Researcher: How does a binder hold a surface where greasy side chains lie among charged ones and exposed backbone? It has to cover the former while finding partners for the polar groups it takes away from water. Our target is a Rap1a immunity protein domain-containing protein from Rhizobium.

The target sequence: MSSIAVATLLAVIASKAPAGFSDVSQLSADCGASRQLVSGYVIGWLDKWNRDDFVARRGIAQSIPNARAMTNWAYFGESVGVDICIPAQVDAAKITAMFCDFLIHNPTLRDVPAEDVMSTFTGLNFSCDEK

The starting minibinder, 94 residues long: SERFRLTPEERRRLEEILAKLDRFEPRTPEAREKQDGLQGFIKNVLRGPRYAAALNEAWLDVAEELVAFMGRQGAIDAGDVRLLREIIDRLRAA

Modeller: All structures and outcomes here are computed, not measured. Residues are the binder's unless I assign them to the target.

Researcher: In what direction, if any, would Gln39Met/Gly40Ala/Lys43Glu/Trp59Phe move binding?

Modeller: Sharply downward, by prediction. Reversing the charge at 43 removes a salt bridge to target Glu78. Phe59 keeps most of tryptophan's packing but has no ring NH to bond to the target's Ile60 backbone. Either loss could matter.

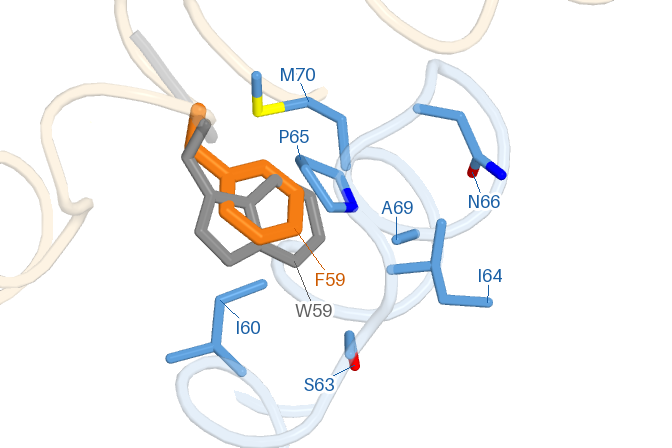
Trp59Phe, with the old side chain gray, the new one orange, and target residues including Ile60, Pro65 and Met70 blue. Throughout, dashed lines are the polar contacts of just the one model drawn; only those that persist from model to model count as bonds in the text.

Researcher: Would Glu2Met/Thr7Ser/Gly40Ala/Lys43Ile lose grip on the target?

Modeller: Yes, its predicted grip loosens greatly. Ile43 also gives up the bridge to target Glu78. As in the previous step, Ala40 rests against target Met70 and Asp36 loses target Thr71, so the added methyl may displace helix 2.

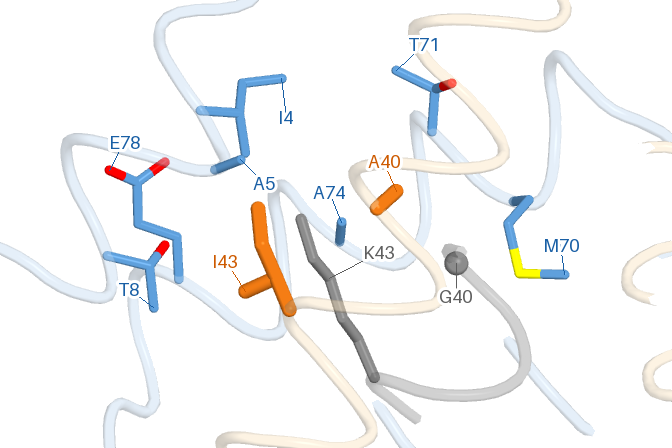
Lys43Ile and Gly40Ala with target Met70, Thr71 and Glu78.

Researcher: Which direction does affinity move with Gly37Asn?

Modeller: Steeply downward in the model. Asn37 hydrogen-bonds to target Thr71, but Asp36 loses that residue and Glu33 loses its bridge to target Arg68. Glycine probably permits a close approach that a side chain obstructs.

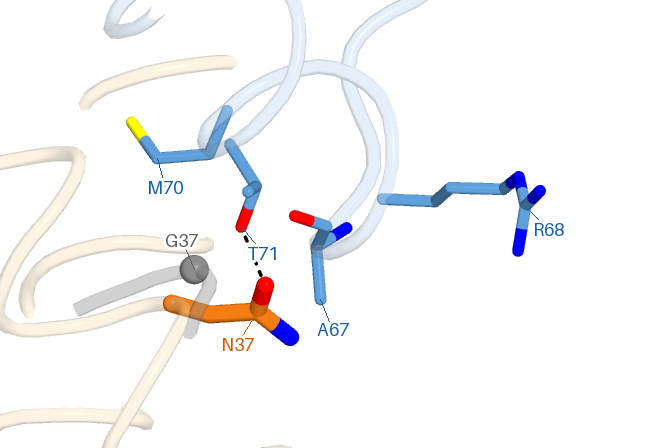
Gly37Asn with target Ala67, Arg68 and Thr71.

Researcher: Tell me what Lys43Arg/Asn44Tyr/Arg47Met/Trp59His does to affinity.

Modeller: It is predicted to lower it. Arg43 keeps the bridge to target Glu78, and Tyr44 reaches target Ile60 and Trp73. However, Met47 drops arginine's hydrogen bonds to the target backbone, and the smaller His59 leaves target Ala69 and Trp73, losses that may outweigh the gains.

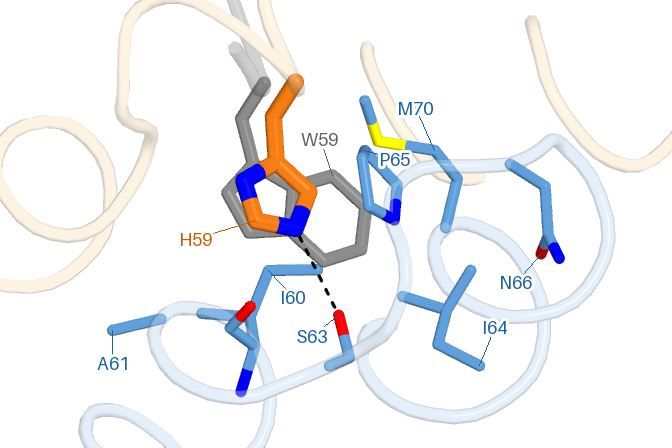
Trp59His with target Ile60, Ser63 and Pro65.

Researcher: Is Arg47Met/Trp59His worse at binding than the parent, our best design so far?

Modeller: Yes, it computes as worse. Met47 lies along target Gly77, Gly81 and Val82, but its side chain donates no hydrogen bonds. His59 bonds to target Ser63 while covering less hydrophobic surface. Their separate costs are unknown.

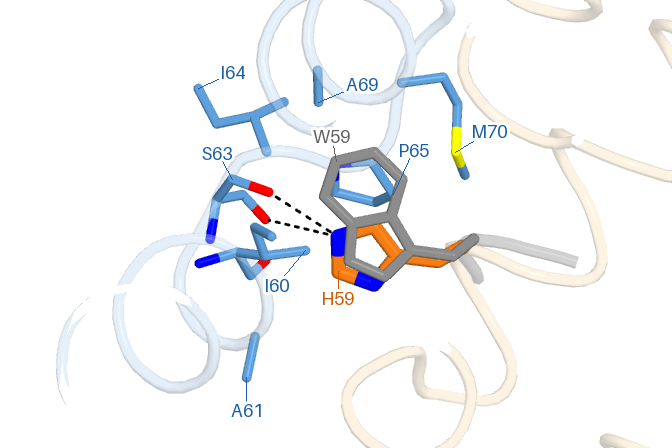
Trp59His with target Ala61, Ser63 and Met70.

Researcher: In what direction, if any, would Glu2Asp/Arg47Lys move binding?

Modeller: Upward, by prediction, so this becomes the parent. Lys47, in helix 2, forms salt bridges with target Asp53 and Asp83 while keeping the backbone bond to the latter. Asp2 makes no lasting contact, so better placement of the positive charge is the likely cause.

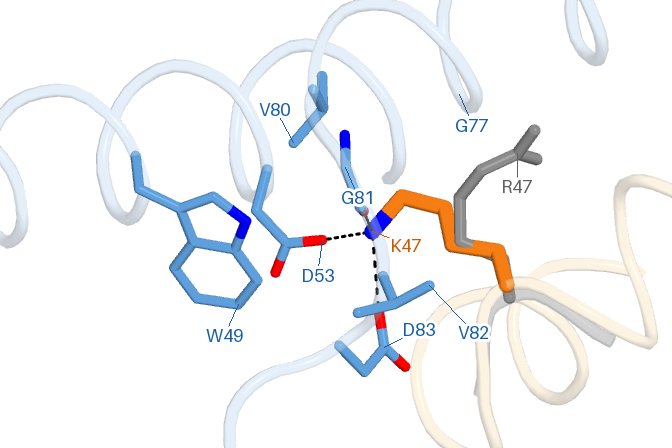
Arg47Lys with target Asp53, Gly81 and Asp83.

Researcher: Would Lys47Phe/Trp59His lose grip?

Modeller: Yes, the modelled grip is far looser. Phenylalanine cannot replace lysine's salt bridges, His59 no longer packs against target Ile60 or Trp73, and Asn44 lets go of target Ala74.

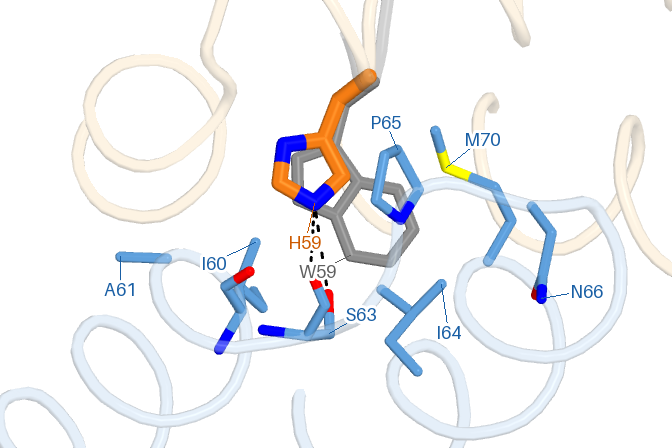
Trp59His with target Ser63, Pro65 and Met70.

Researcher: Which direction does affinity move with Tyr51Arg?

Modeller: Downward in the model. Tyr51, in helix 3, bonds to the target backbone at Trp73 and Gly77. Arginine gives that up and bridges to target Asp53, which Lys47 loses. The two cations may be competing for one carboxylate.

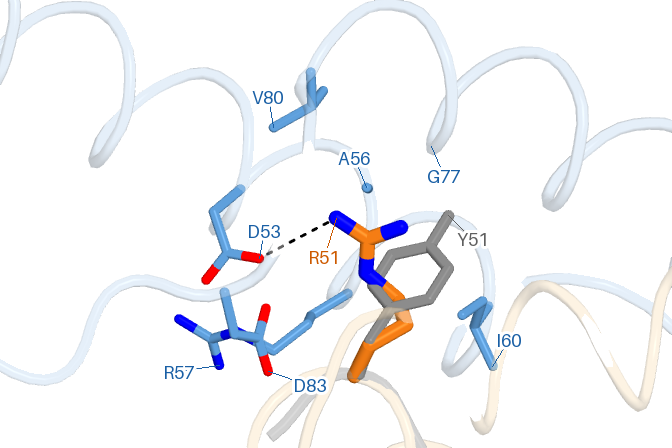
Tyr51Arg with target Asp53, Ile60 and Asp83.

Researcher: Tell me what Pro8Asn/Arg11Asn/Glu33Tyr/Asp36Glu does to affinity.

Modeller: It lowers predicted affinity greatly. Asn11, in helix 1, loses the bridge to target Asp129, and Tyr33 merely leans on target Arg68 where glutamate paired with it. Glu36 retains aspartate's contacts, so the lost charge pairs are likelier causes.

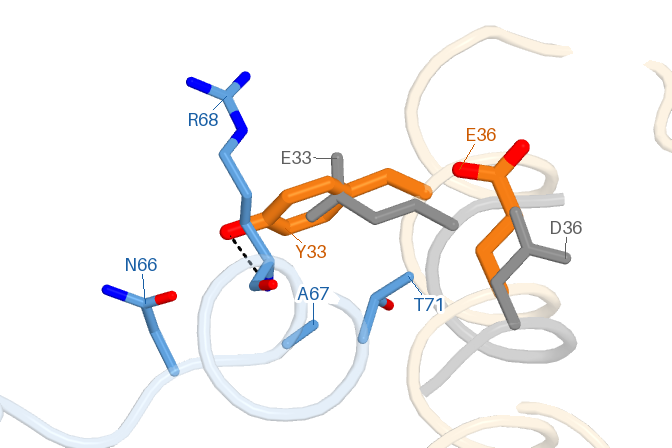
Glu33Tyr and Asp36Glu with target Arg68 and Thr71.

Researcher: Is Phe41Tyr/Arg50Ala worse at binding than the parent?

Modeller: Yes, it is expected to be worse. Either ring at 41 sits against target Met70. Ala50 removes a positive charge near target Arg57, but also the bridge to target Asp53 and a bond to the target's Ile84 backbone, apparently a poor trade.

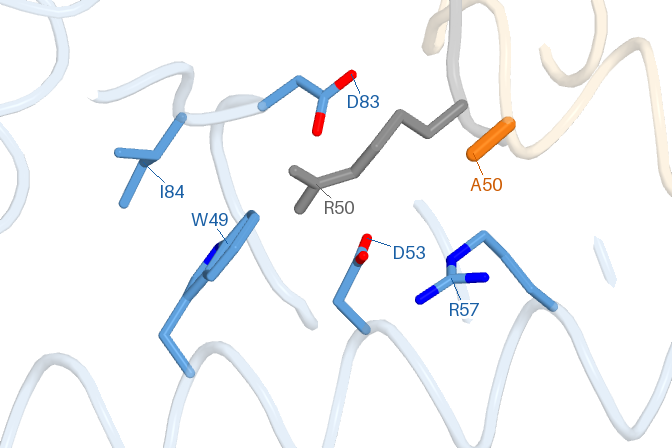
Arg50Ala with target Asp53, Arg57 and Ile84.

Researcher: In what direction, if any, would Tyr51Asp/Ala54Ile move binding?

Modeller: Downward, as computed. Asp51 pairs with target Arg57 but sacrifices the ring's packing and brings negative charge near target Asp83. Ile54 contacts target Trp73 in place of Ile60, and Lys47 loses target Asp53.

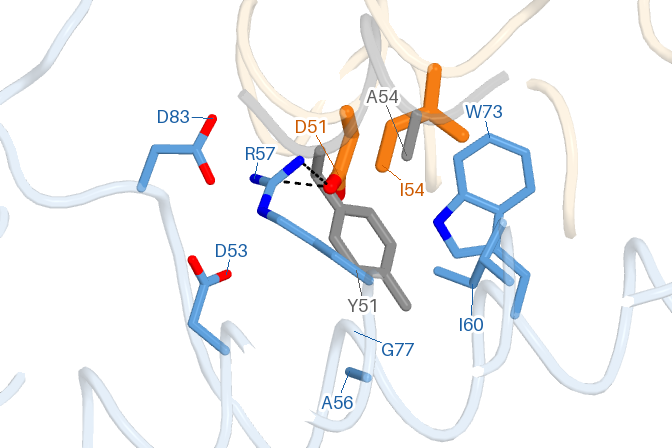
Tyr51Asp and Ala54Ile with target Arg57, Trp73 and Asp83.

Researcher: Would Arg5Met/Gly37Leu lose grip?

Modeller: Yes, the predicted grip loosens greatly. No reliable bound arrangement emerges, so contacts cannot explain it. In the parent, Arg5 touches target Glu130 and the Gly37 backbone bonds to target Thr71. Given Gly37Asn, I suspect crowding at 37.

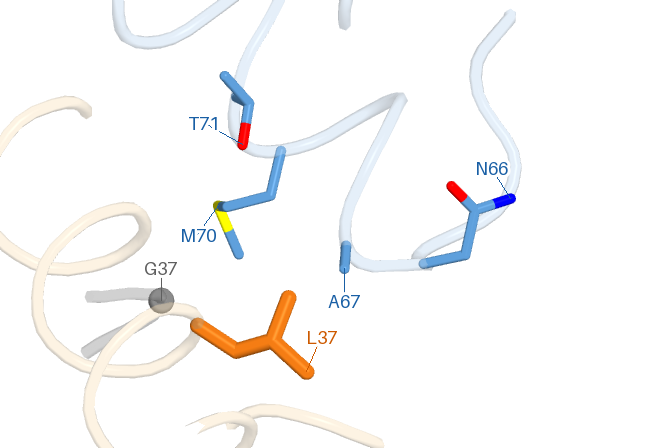
Gly37Leu with target Ala67, Met70 and Thr71.

Researcher: Which direction does affinity move with Lys47Phe alone?

Modeller: Far downward, by prediction. The ring lies against target Ala74, Gly77 and Glu78, but the bridges to target Asp53 and Asp83 vanish, along with hydrogen bonds from Asn44 and Tyr51. The packing apparently cannot repay those losses.

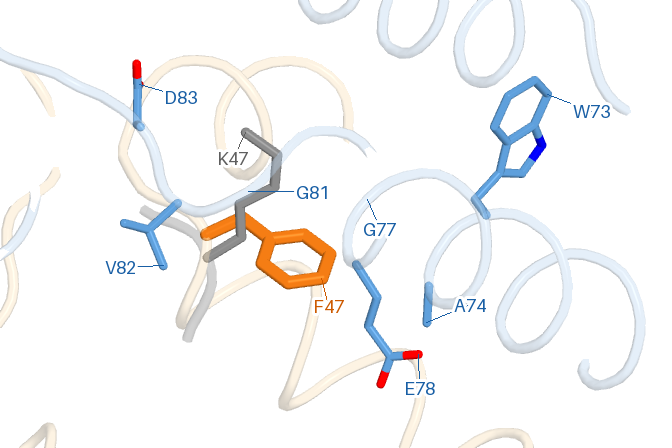
Lys47Phe with target Ala74, Gly77, Glu78 and Asp83.

Researcher: Tell me what Pro49Tyr/Val62Thr does to affinity.

Modeller: It lowers modelled affinity sharply. Tyr49 loses proline's packing against target Asp83 and Cys128. Thr62, in helix 4, bonds to the backbone of target Pro65 instead of packing against it, and Lys47 loses target Asp53. Proline may help position helix 3, though this step doesn't isolate it.

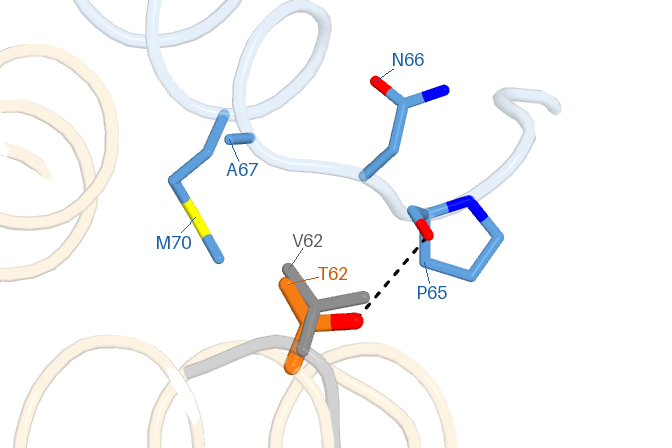
Val62Thr with target Pro65 and Asn66.

Researcher: Is Asn44Ile worse at binding than the parent?

Modeller: No, it is predicted to be better, and becomes the parent. Ile44 surrenders a hydrogen bond to the target's Ala74 backbone but extends its packing to target Met70 and Trp73. A branched hydrocarbon seems to suit this nonpolar patch better than an amide.

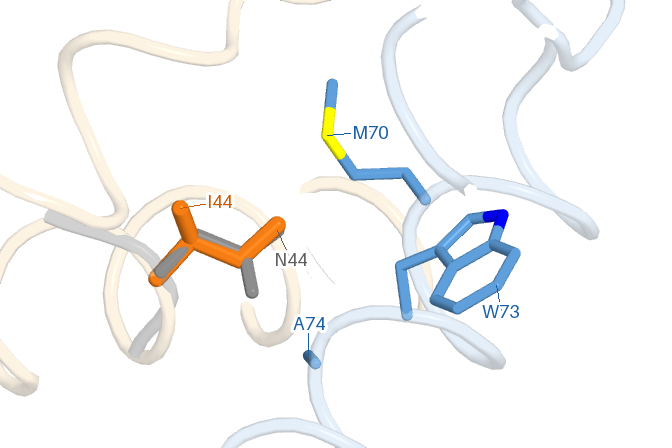
Asn44Ile with target Met70, Trp73 and Ala74.

Researcher: In what direction, if any, would Lys47Phe/Tyr51Arg/Glu57Ser/Trp59His move binding?

Modeller: Upward in the model, and these substitutions are kept. Arg51 takes over the bridges to target Asp53 and Asp83, while Phe47 covers target Ala74, Gly77 and Glu78. Each hurt alone; together, arginine plausibly replaces the missing charge without competition from lysine. His59 hydrogen-bonds to target Ile60 and Ser63, and Ser57 has no stable contact. Ile44 is also present now, so no single substitution can take the credit.

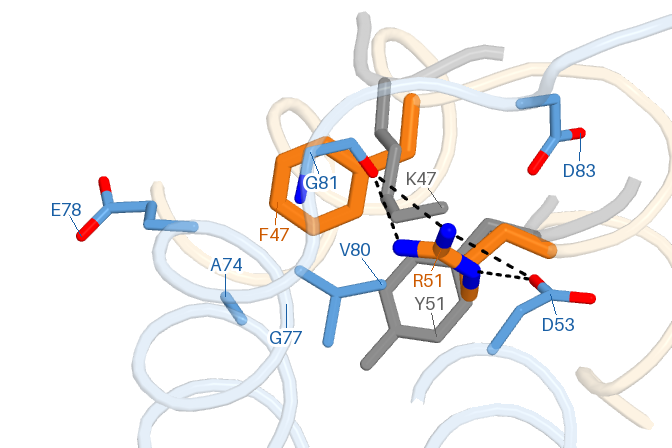
Tyr51Arg and Lys47Phe with target Asp53, Glu78 and Asp83.

Researcher: Which design comes out best overall?

Modeller: That one, predicted to bind far better than the start. It carries Glu2Asp/Asn44Ile/Arg47Phe/Tyr51Arg/Glu57Ser/Trp59His.

Its sequence: SDRFRLTPEERRRLEEILAKLDRFEPRTPEAREKQDGLQGFIKIVLFGPRRAAALNSAHLDVAEELVAFMGRQGAIDAGDVRLLREIIDRLRAA

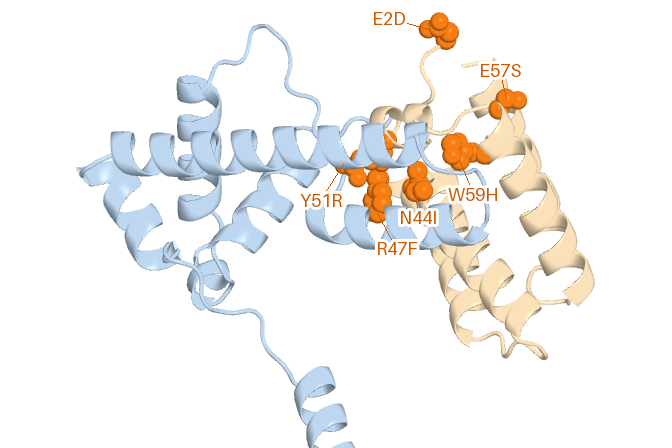
The whole final complex, with the target pale blue, the binder pale orange, and side chains that differ from the start as orange spheres.

Researcher: What does this target want from a binder?

Modeller: The predictions favor a cation that reaches both target Asp53 and Asp83: either Lys47 with Tyr51, or Arg51 with Phe47, with Arg50 alongside. They favor hydrophobic isoleucine at 44 and glycine at 37, where helix 2 meets target Thr71.

Less certainly, because those substitutions came in groups, they favor keeping Gly40, Pro49, Val62 and the charged Arg11 and Lys43. The leading designs have a hydrogen-bond-donating ring at 59, tryptophan or histidine.

They argue against bulk at 37, an acid at 51, and making 47 and 51 both cationic or both aromatic. Those two positions are best designed together.